Mutations in a nanobody designed against a Neomicrococcus methylated-DNA-[protein]-cysteine S-methyltransferase

Target sequence: MNALMIITEPLFNEPFHMVLDSSDRAVLASGFGSLEELIARMPSAHQQLPQVDEAAEAPERAWIQDYAAGNLEALNRFTVRQSGTEFSQQCWKTLRSIAPGEPLTYSQFAAEAGRPAAVRAAASTCARNLVALVVPCHRVVRTDGSAGNYLFGTELKEKILRFEATNA

Starting nanobody (VHH) sequence: QVQLVESGGGLVQAGGSLRLSCAASRSISRFWYMGWYRQAPGKQRELVADILGLRTTNYADSVKGRFTIARDNAKNTAYLQMNSLKPEDTAVYYCNARELGRKNGGLWGQGTQVTVSS

Predicted structure:
């Protein structure tokens, strides 16, 4: 990996940033708001790499735009890679299987990830997720139906959940 | 199977009010999403108002300030209070709800007609 390829697109009235591996175009991180803060959460080795804006015609831009237009399955087109324990990897894989508009509770998510007793550990993997939206940790909610915590604020999580419910 | 039944539609003169009800056949306590949509002849179905959980509401710009969504878990019912009705509000109104933890948990009612005469 020689560089970080950066995409920024408007989404939910926020700048949405996506950081791709220059060699294989896997998404390494994504998030809302500050690109600098997003990069700072990545492994230190990645933070040292050159950052290059991706081309305007990159297919990943179109996939973000497709999602914004209501094609909720466009998130499945991305290849994702993030470092973590075997359990974290299983949790992030499970997140990508949660259909838009069909969120799980934290207990249901832990069970789907193969460790029904490990609800707090599964919730922690949501908090450590570097690939917001594409690895859809926003699709895990509290038992009472309230959104719960989100790195980018509860209000944004509610907006994304509403958007997915209306377009599902 | 959970069923949603809309009621409260009808004919009303412009400026009037109606309250729509969406009654569920069992508890709505696990519904994380409830929404009202409408479809006029020849138009696509559009969102009117929705509620996430108990109190996080949202409204289409065309109804903001005139319509109010609420839910009452004790009565297993969601409501749409519609004030200052206009002929442009004429449509079939549909209730939609989504239940936590159920695959394909999205539910639609059969709809109730609202007709606003000038």
């Amino acid at each position: 990996m020689n560089a970080l390829m950066i995409i920024t697109e408007p989404l939910f009235n926020e700048p949405f940033h996506m950081v791709l591996d220059s060699s294989d175009r896997a998404v390494l991180a994504s998030g809302f708001g500050s690109l600098e803060e997003l990069i700072a959460r990545m492994p230190s080795a990645h933070q040292q790499l050159p950052q290059v804006d991706e081309a305007a015609e990159a297919p990943e831009r179109a996939w973000i735009q497709d999602y914004a237009a209501g094609n909720l399955e466009a998130l499945n087109r991305f290849t994702v890679r993030q470092s973590g324990t075997e359990f974290s990897q299983q949790c992030w894989k499970t997140l990508r299987s949660i259909a838009p508009g069909e969120p799980l509770t934290y207990s249901q998510f832990a069970a789907e990830a193969g460790r029904p007793a490990a609800v707090r550990a599964a919730a922690s993997t949501c908090a450590r997720n570097l690939v917001a939206l594409v690895v859809p940790c926003h699709r895990v909610v509290r038992t009472d139906g309230s959104a719960g915590n989100y790195l980018f604020g509860t209000e944004l999580k509610e907006k994304i959940l509403r958007f997915e419910a209306t377009n599902a | 199977q959970v069923q949603l039944v809309e009621s409260g539609g009808g004919l009303v003169q412009a400026g009037g009010s109606l309250r729509l009800s969406c009654a569920a056949s069992r508890s709505i306590s696990r519904f994380w999403y409830m929404g009202w949509y409408r479809q006029a002849p020849g138009k696509q179905r559009e969102l009117v108002a929705d509620i996430l959980g108990l109190r996080t509401t949202n409204y289409a710009d065309s109804v903001k300030g005139r319509f109010t969504i609420a839910r009452d878990n004790a009565k297993n019912t969601a409501y749409l209070q519609m004030n200052s009705l206009k002929p442009e509000d004429t449509a079939v109104y549909y209730c939609n709800a989504r239940e936590l933890g159920r695959k394909n948990g999205g539910l639609w009612g059969q709809g109730t007609q609202v007709t606003v005469s000038s």

The site on the methyltransferase comprised a helix bearing E158, L161, R162 and A165, the loops G101–T105 and V141–A147, and nearby helical residues including S97, Q108 and E112. In the starting model, the binder's CDR2 lay against target E158 and R162, with binder D50 forming a salt bridge to the arginine. W32 of CDR1 reached both this helix and the first loop, along which CDR3 ran. Both chains are numbered sequentially, without an antibody numbering scheme.

All structures, and all gains, losses and ties in affinity, were computed rather than measured. Each mutant was built on and compared with the current lead, initially the starting nanobody.

1. T57→Y + G101→K lowered predicted affinity. Binder position 57 in CDR2 only grazed target R162 with either side chain, and the new CDR3 lysine merely brushed target E102 and P103. Binder R102 gained a hydrogen bond to the backbone of target S97, but binder T56 lost its backbone bond to target R162, and binder R98 its bond to the backbone of target G101. The larger side chains may have disturbed their neighbors while adding little themselves.

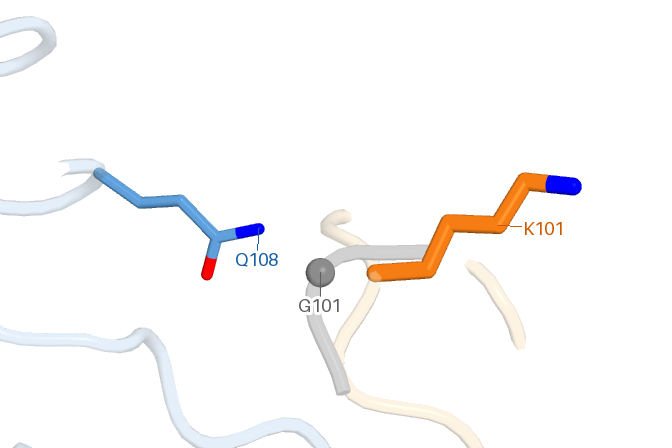
Binder G101→K near target Q108, with the old residue in gray, the new in orange and the target in blue. These views use one predicted model apiece and draw its polar contacts as dashes; the text counts only contacts that most of the models share.

2. T56→S + L100→I was predicted to boost binding greatly, and this mutant became the current lead. In CDR2, T56 had rested against target E158 and bonded through its backbone to target R162. Serine kept that bond and added side-chain hydrogen bonds to both residues. In CDR3, L100 had packed against target T105, whereas isoleucine also reached target L104 and G145. A small hydroxyl side chain plausibly suited the charged pair, and a β-branched hydrophobic one the surface between the loops, but their contributions were not separated.

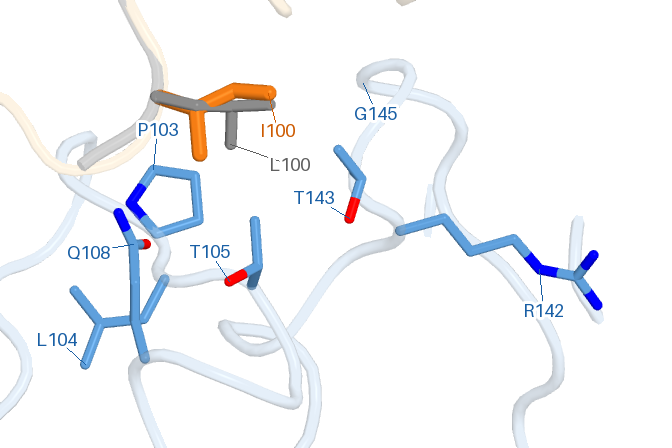
Binder L100→I among target P103, L104, T105, Q108, R142, T143 and G145.

3. With Y33→R + L52→Y + G53→A, predicted affinity was far lower. The mutant could not be placed reliably on the target, so its contacts were unknown. In the current lead, binder Y33 lay against target A165, binder L52 against target E158, L161 and R162, and binder G53 just within reach of target G145 and S146. Added bulk in CDR2, or a positive charge near target R162, might have disrupted the fit.

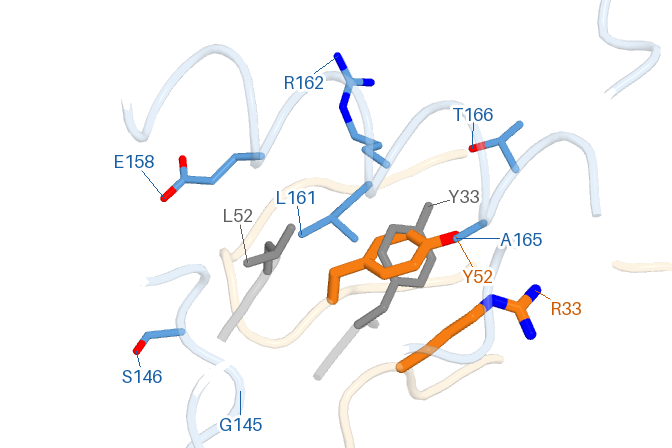
Binder L52→Y + Y33→R, with target G145, S146, E158, L161, R162, A165 and T166.

4. Y33→M + D50→S + T57→S was predicted to diminish binding sharply. Binder M33 retained the contact with target A165 and also met target R162, while binder position 57 stayed peripheral. At binder position 50, a hydrogen bond replaced the salt bridge and packing with target R162. Binder K103 gained a backbone bond to target E102, and binder R98 lost its bond to target G101. Removing the arginine's charge partner was a likely cause, although that mutation was not tested alone.

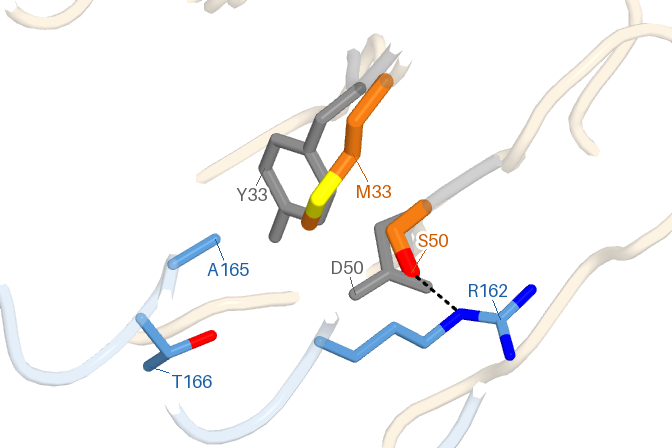
Binder Y33→M + D50→S beside target R162, A165 and T166.

5. Predicted affinity was much lower for L52→K + S56→E + N104→Q, and no dependable model of the complex emerged. The mutations put a charge where binder L52 had touched the nonpolar target L161, and a carboxylate where binder S56 had bonded to the acidic target E158. Either could have been unfavorable. Binder N104 had bonded to target E102 through its backbone, which glutamine could in principle also do.

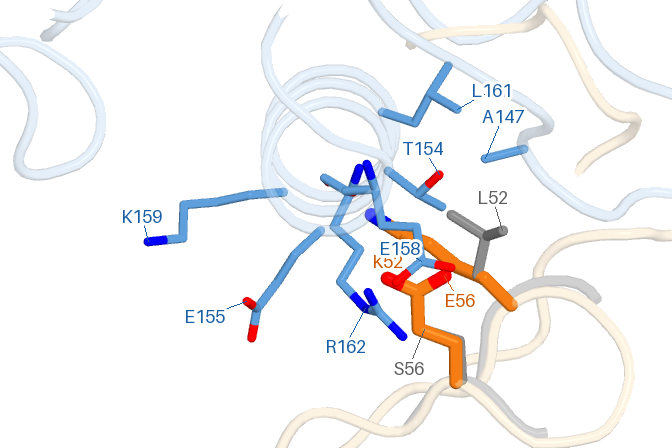
Binder L52→K + S56→E, superimposed on the current lead's pose, near target A147, E155, E158, L161 and R162.

6. D50→Y + L52→A gave far lower predicted affinity and left the binding orientation uncertain. Tyrosine could not reproduce the salt bridge from binder D50 to target R162, and alanine was probably too short to cover target E158, L161 and R162 as leucine had. Both changes may have loosened the hold of CDR2 on the helix.

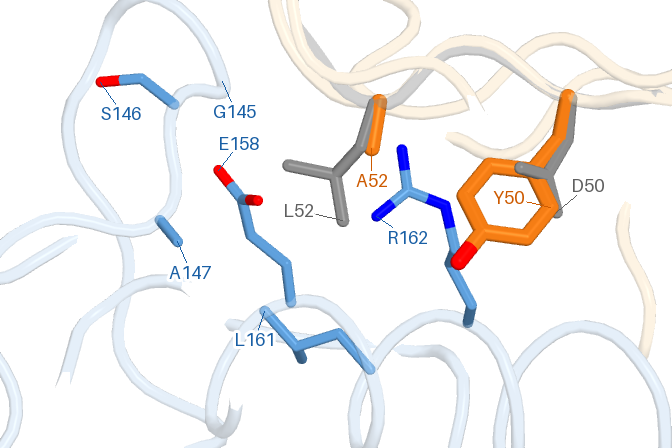
Binder L52→A + D50→Y, superimposed on the current lead's pose, with target G145–A147, E158, L161 and R162.

7. A large loss of binding was predicted for S56→R + G105→F. Binder S56 had hydrogen-bonded to target E158 and R162, while binder G105 had only skimmed target E102. The mutant had no trustworthy placement to compare with this. A long cationic side chain might have crowded or repelled target R162, but an effect of phenylalanine on the shape of CDR3 could not be excluded.

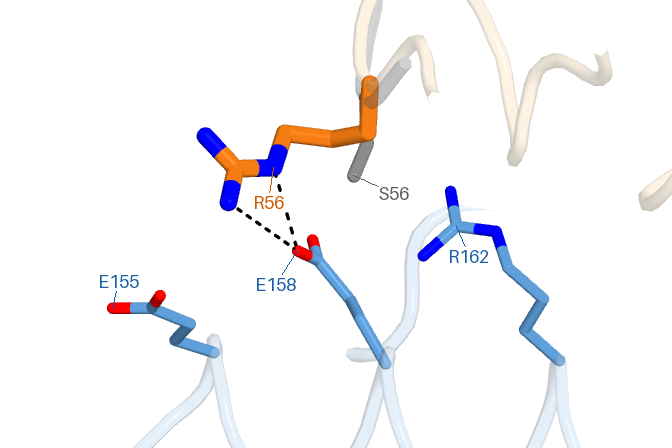
Binder S56→R alongside target E155, E158 and R162.

8. R30→S + S56→T + G105→Q lowered predicted affinity substantially. The restored binder T56 hydrogen-bonded to target E158 and kept the backbone bond to target R162, but lacked serine's side-chain bond to that arginine. Binder position 30 lost its faint contact with target Q108 and T143, and binder position 105 stayed marginal. Binder R102 engaged target S97 and E112, while binder N104 lost its bond to target E102. The result was consistent with a preference for serine at position 56, without isolating it.

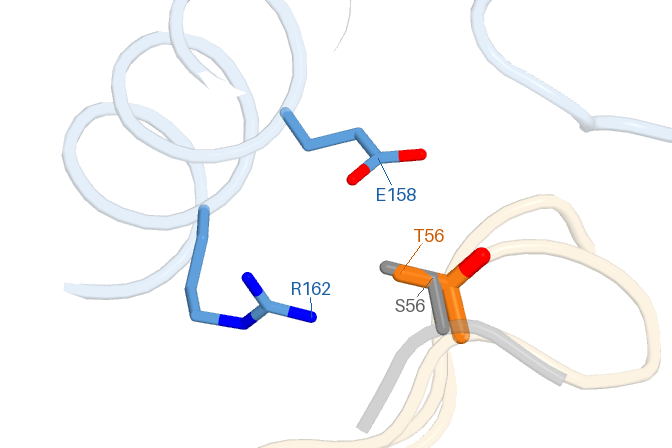
Binder S56→T with target E158 and R162.

9. W32→Q + T57→E was predicted to diminish binding. The binder's tryptophan had spanned target G101, P103, G145, L161 and A165. Glutamine retained only target P103 and G145, adding a hydrogen bond to the latter's backbone, and binder E57 scarcely met target R162 despite its opposite charge. New contacts from binder Y33 to target T166 and from binder R98 to target A168 did not compensate. The broad indole ring probably filled this junction better than a narrow polar side chain.

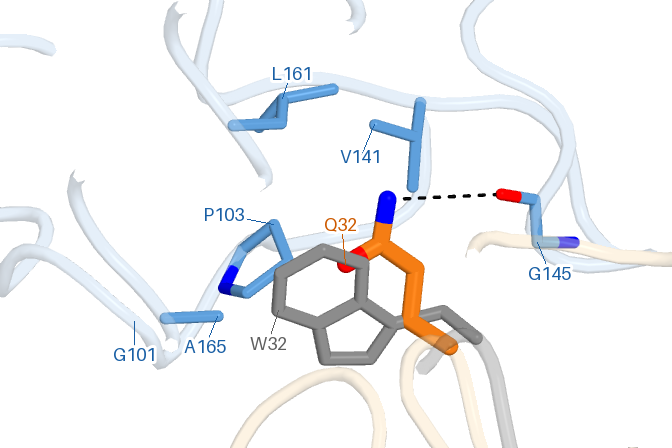
Binder W32→Q amid target G101, P103, V141, G145, L161 and A165.

10. For L52→F + S56→N, predicted affinity was far lower. Binder F52 kept target E158 and L161 and gained target A147, but no longer packed against target R162. Binder N56 had the same hydrogen-bond partners as serine. These modest differences did not account for the size of the drop, although the larger side chains may have fitted less comfortably.

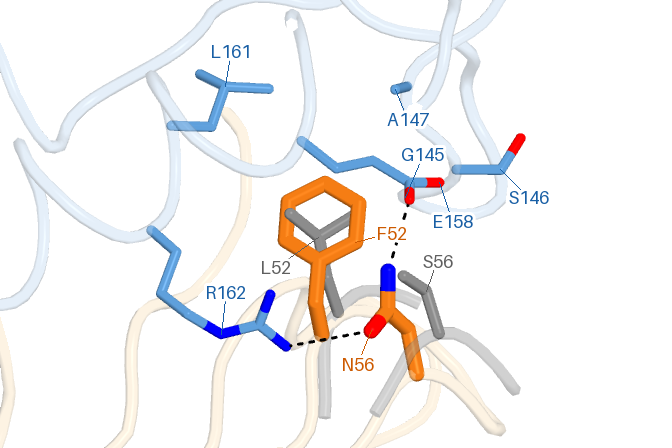
Binder L52→F + S56→N near target G145–A147, E158, L161 and R162.

11. N58→D + R102→K left predicted affinity essentially unchanged, and neither mutation was carried forward. Binder position 58 lay against target R162 as either amide or acid, and the added charge produced no salt bridge. Binder position 102 made only glancing contact with target E102 as either arginine or lysine. Both exchanges were apparently tolerated because they preserved the existing contacts.

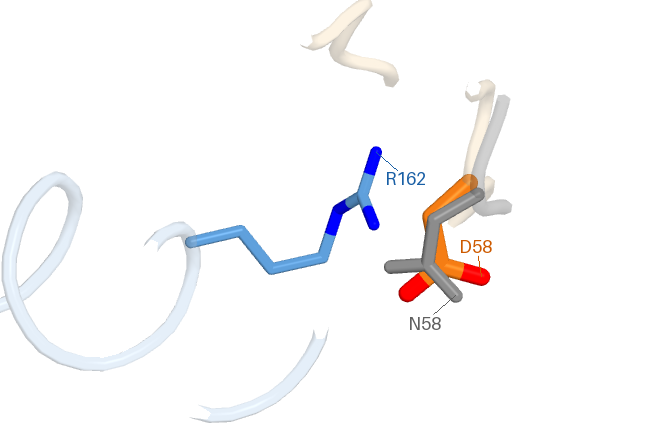
Binder N58→D next to target R162.

12. G53→K + G101→R was predicted to diminish binding greatly. Binder G53 had hardly touched the target, whereas lysine packed against target D144 and G145 and bonded to the D144 backbone. Binder R101 preserved glycine's backbone-to-backbone bond with target P103 and added packing against target L104 and Q108, while binder L54 reached target S146. The added contacts did not explain the loss. Glycine may have allowed loop conformations or a close approach that long charged residues made costly.

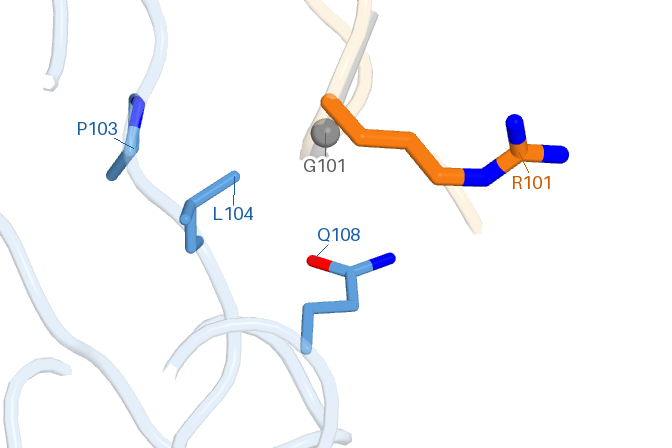
Binder G101→R with target P103, L104 and Q108.

13. Predicted affinity was higher with S29→A + K103→N, which became the current lead. Binder position 29, previously without a consistent contact, now brushed target D144. Binder K103 had barely reached target E102, but N103 formed a backbone hydrogen bond to it, replacing the one from binder N104. Binder R102 also bonded to the side chain and backbone of target S97 and paired with target E112. A rearranged CDR3 may have underlain the gain, although similar R102 contacts had not rescued mutant 8.

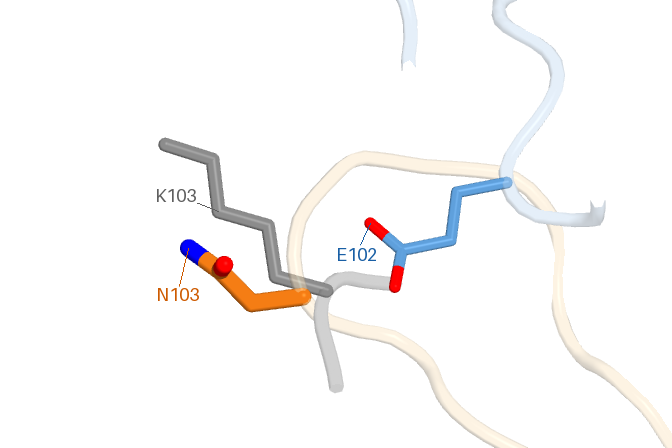
Binder K103→N beside target E102.

14. L52→Y + R102→K resulted in lower predicted affinity. Binder Y52 kept leucine's contacts and hydrogen-bonded to the backbones of target G145 and A147, and binder Y33, L47 and D50 all reached target T166. Binder K102, however, lost the hydrogen bonds to target S97 and the salt bridge to target E112. This exchange, tolerated in mutant 11, may have become costly once arginine's guanidinium group had partners. The tyrosine's bulk could also have contributed.

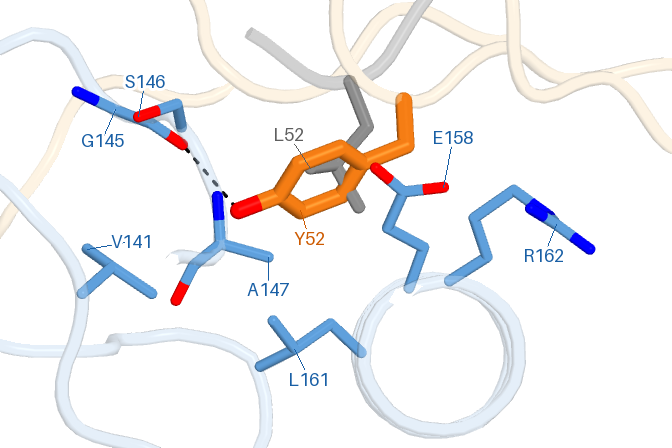
Binder L52→Y among target V141, G145–A147, E158, L161 and R162.

15. Y33→L + N104→S + G106→P was predicted to boost binding, and the mutant became the current lead. Binder Y33 had packed against target A165, whereas leucine only grazed target R162 and A165. Binder position 104 remained marginal, and position 106 still had no persistent target contact. Binder L54 newly packed against target D144, but direct contacts explained little of the gain. Proline might have stiffened CDR3 in a suitable conformation, a possibility not tested separately.

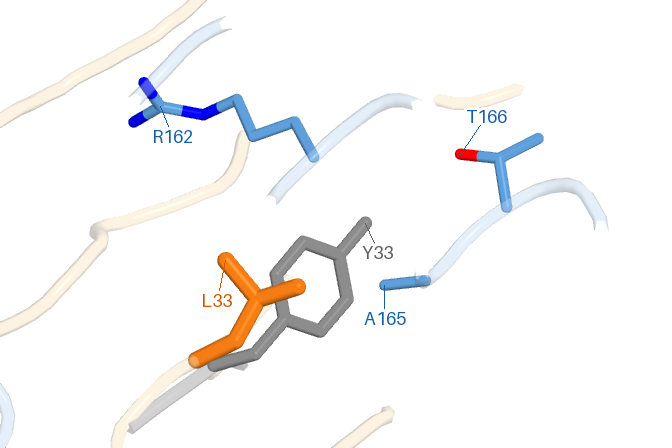
Binder Y33→L near target R162, A165 and T166.

Mutant 15 was the best design overall, carrying S29→A + Y33→L + T56→S + L100→I + K103→N + N104→S + G106→P. Its predicted affinity was far higher than that of the starting nanobody, and its interface was modelled with confidence.

Final sequence: QVQLVESGGGLVQAGGSLRLSCAASRSIARFWLMGWYRQAPGKQRELVADILGLRSTNYADSVKGRFTIARDNAKNTAYLQMNSLKPEDTAVYYCNAREIGRNSGPLWGQGTQVTVSS

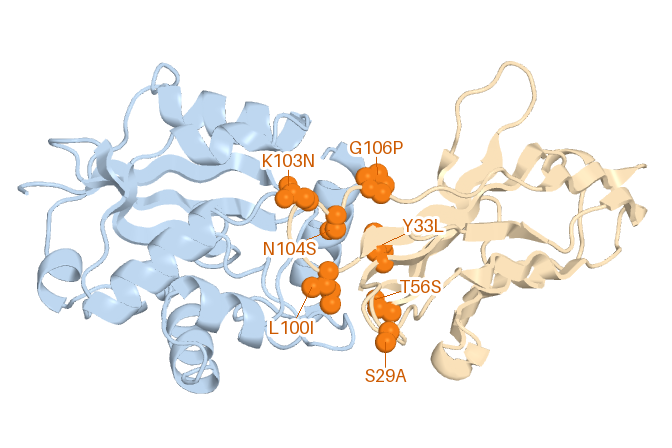
The final complex, with the target in pale blue, the binder in pale orange and side chains that differ from the start as orange spheres.

Against this target, the predictions favored a CDR2 that surrounded target R162: an acid at binder position 50, leucine at 52 and a small hydroxyl side chain at 56, with asparagine or aspartate tolerated at 58. They also favored a broad aromatic residue, binder W32, where the helix met both loops. In CDR3, the preferred arrangement had R98 bonding to the backbones of target G101 and A165, a branched hydrophobic residue at 100 against target L104, T105 and V141, and arginine at 102 reaching target S97 and E112. The backbones of binder G101 and N103 bonded to target P103 and E102, respectively. Because mutations always came in groups, these preferences remained inferences. The predictions disfavored mutants that removed binder D50 or W32, replaced binder L52, enlarged binder S56, or put long basic side chains in place of binder G53 and G101, even when new contacts appeared.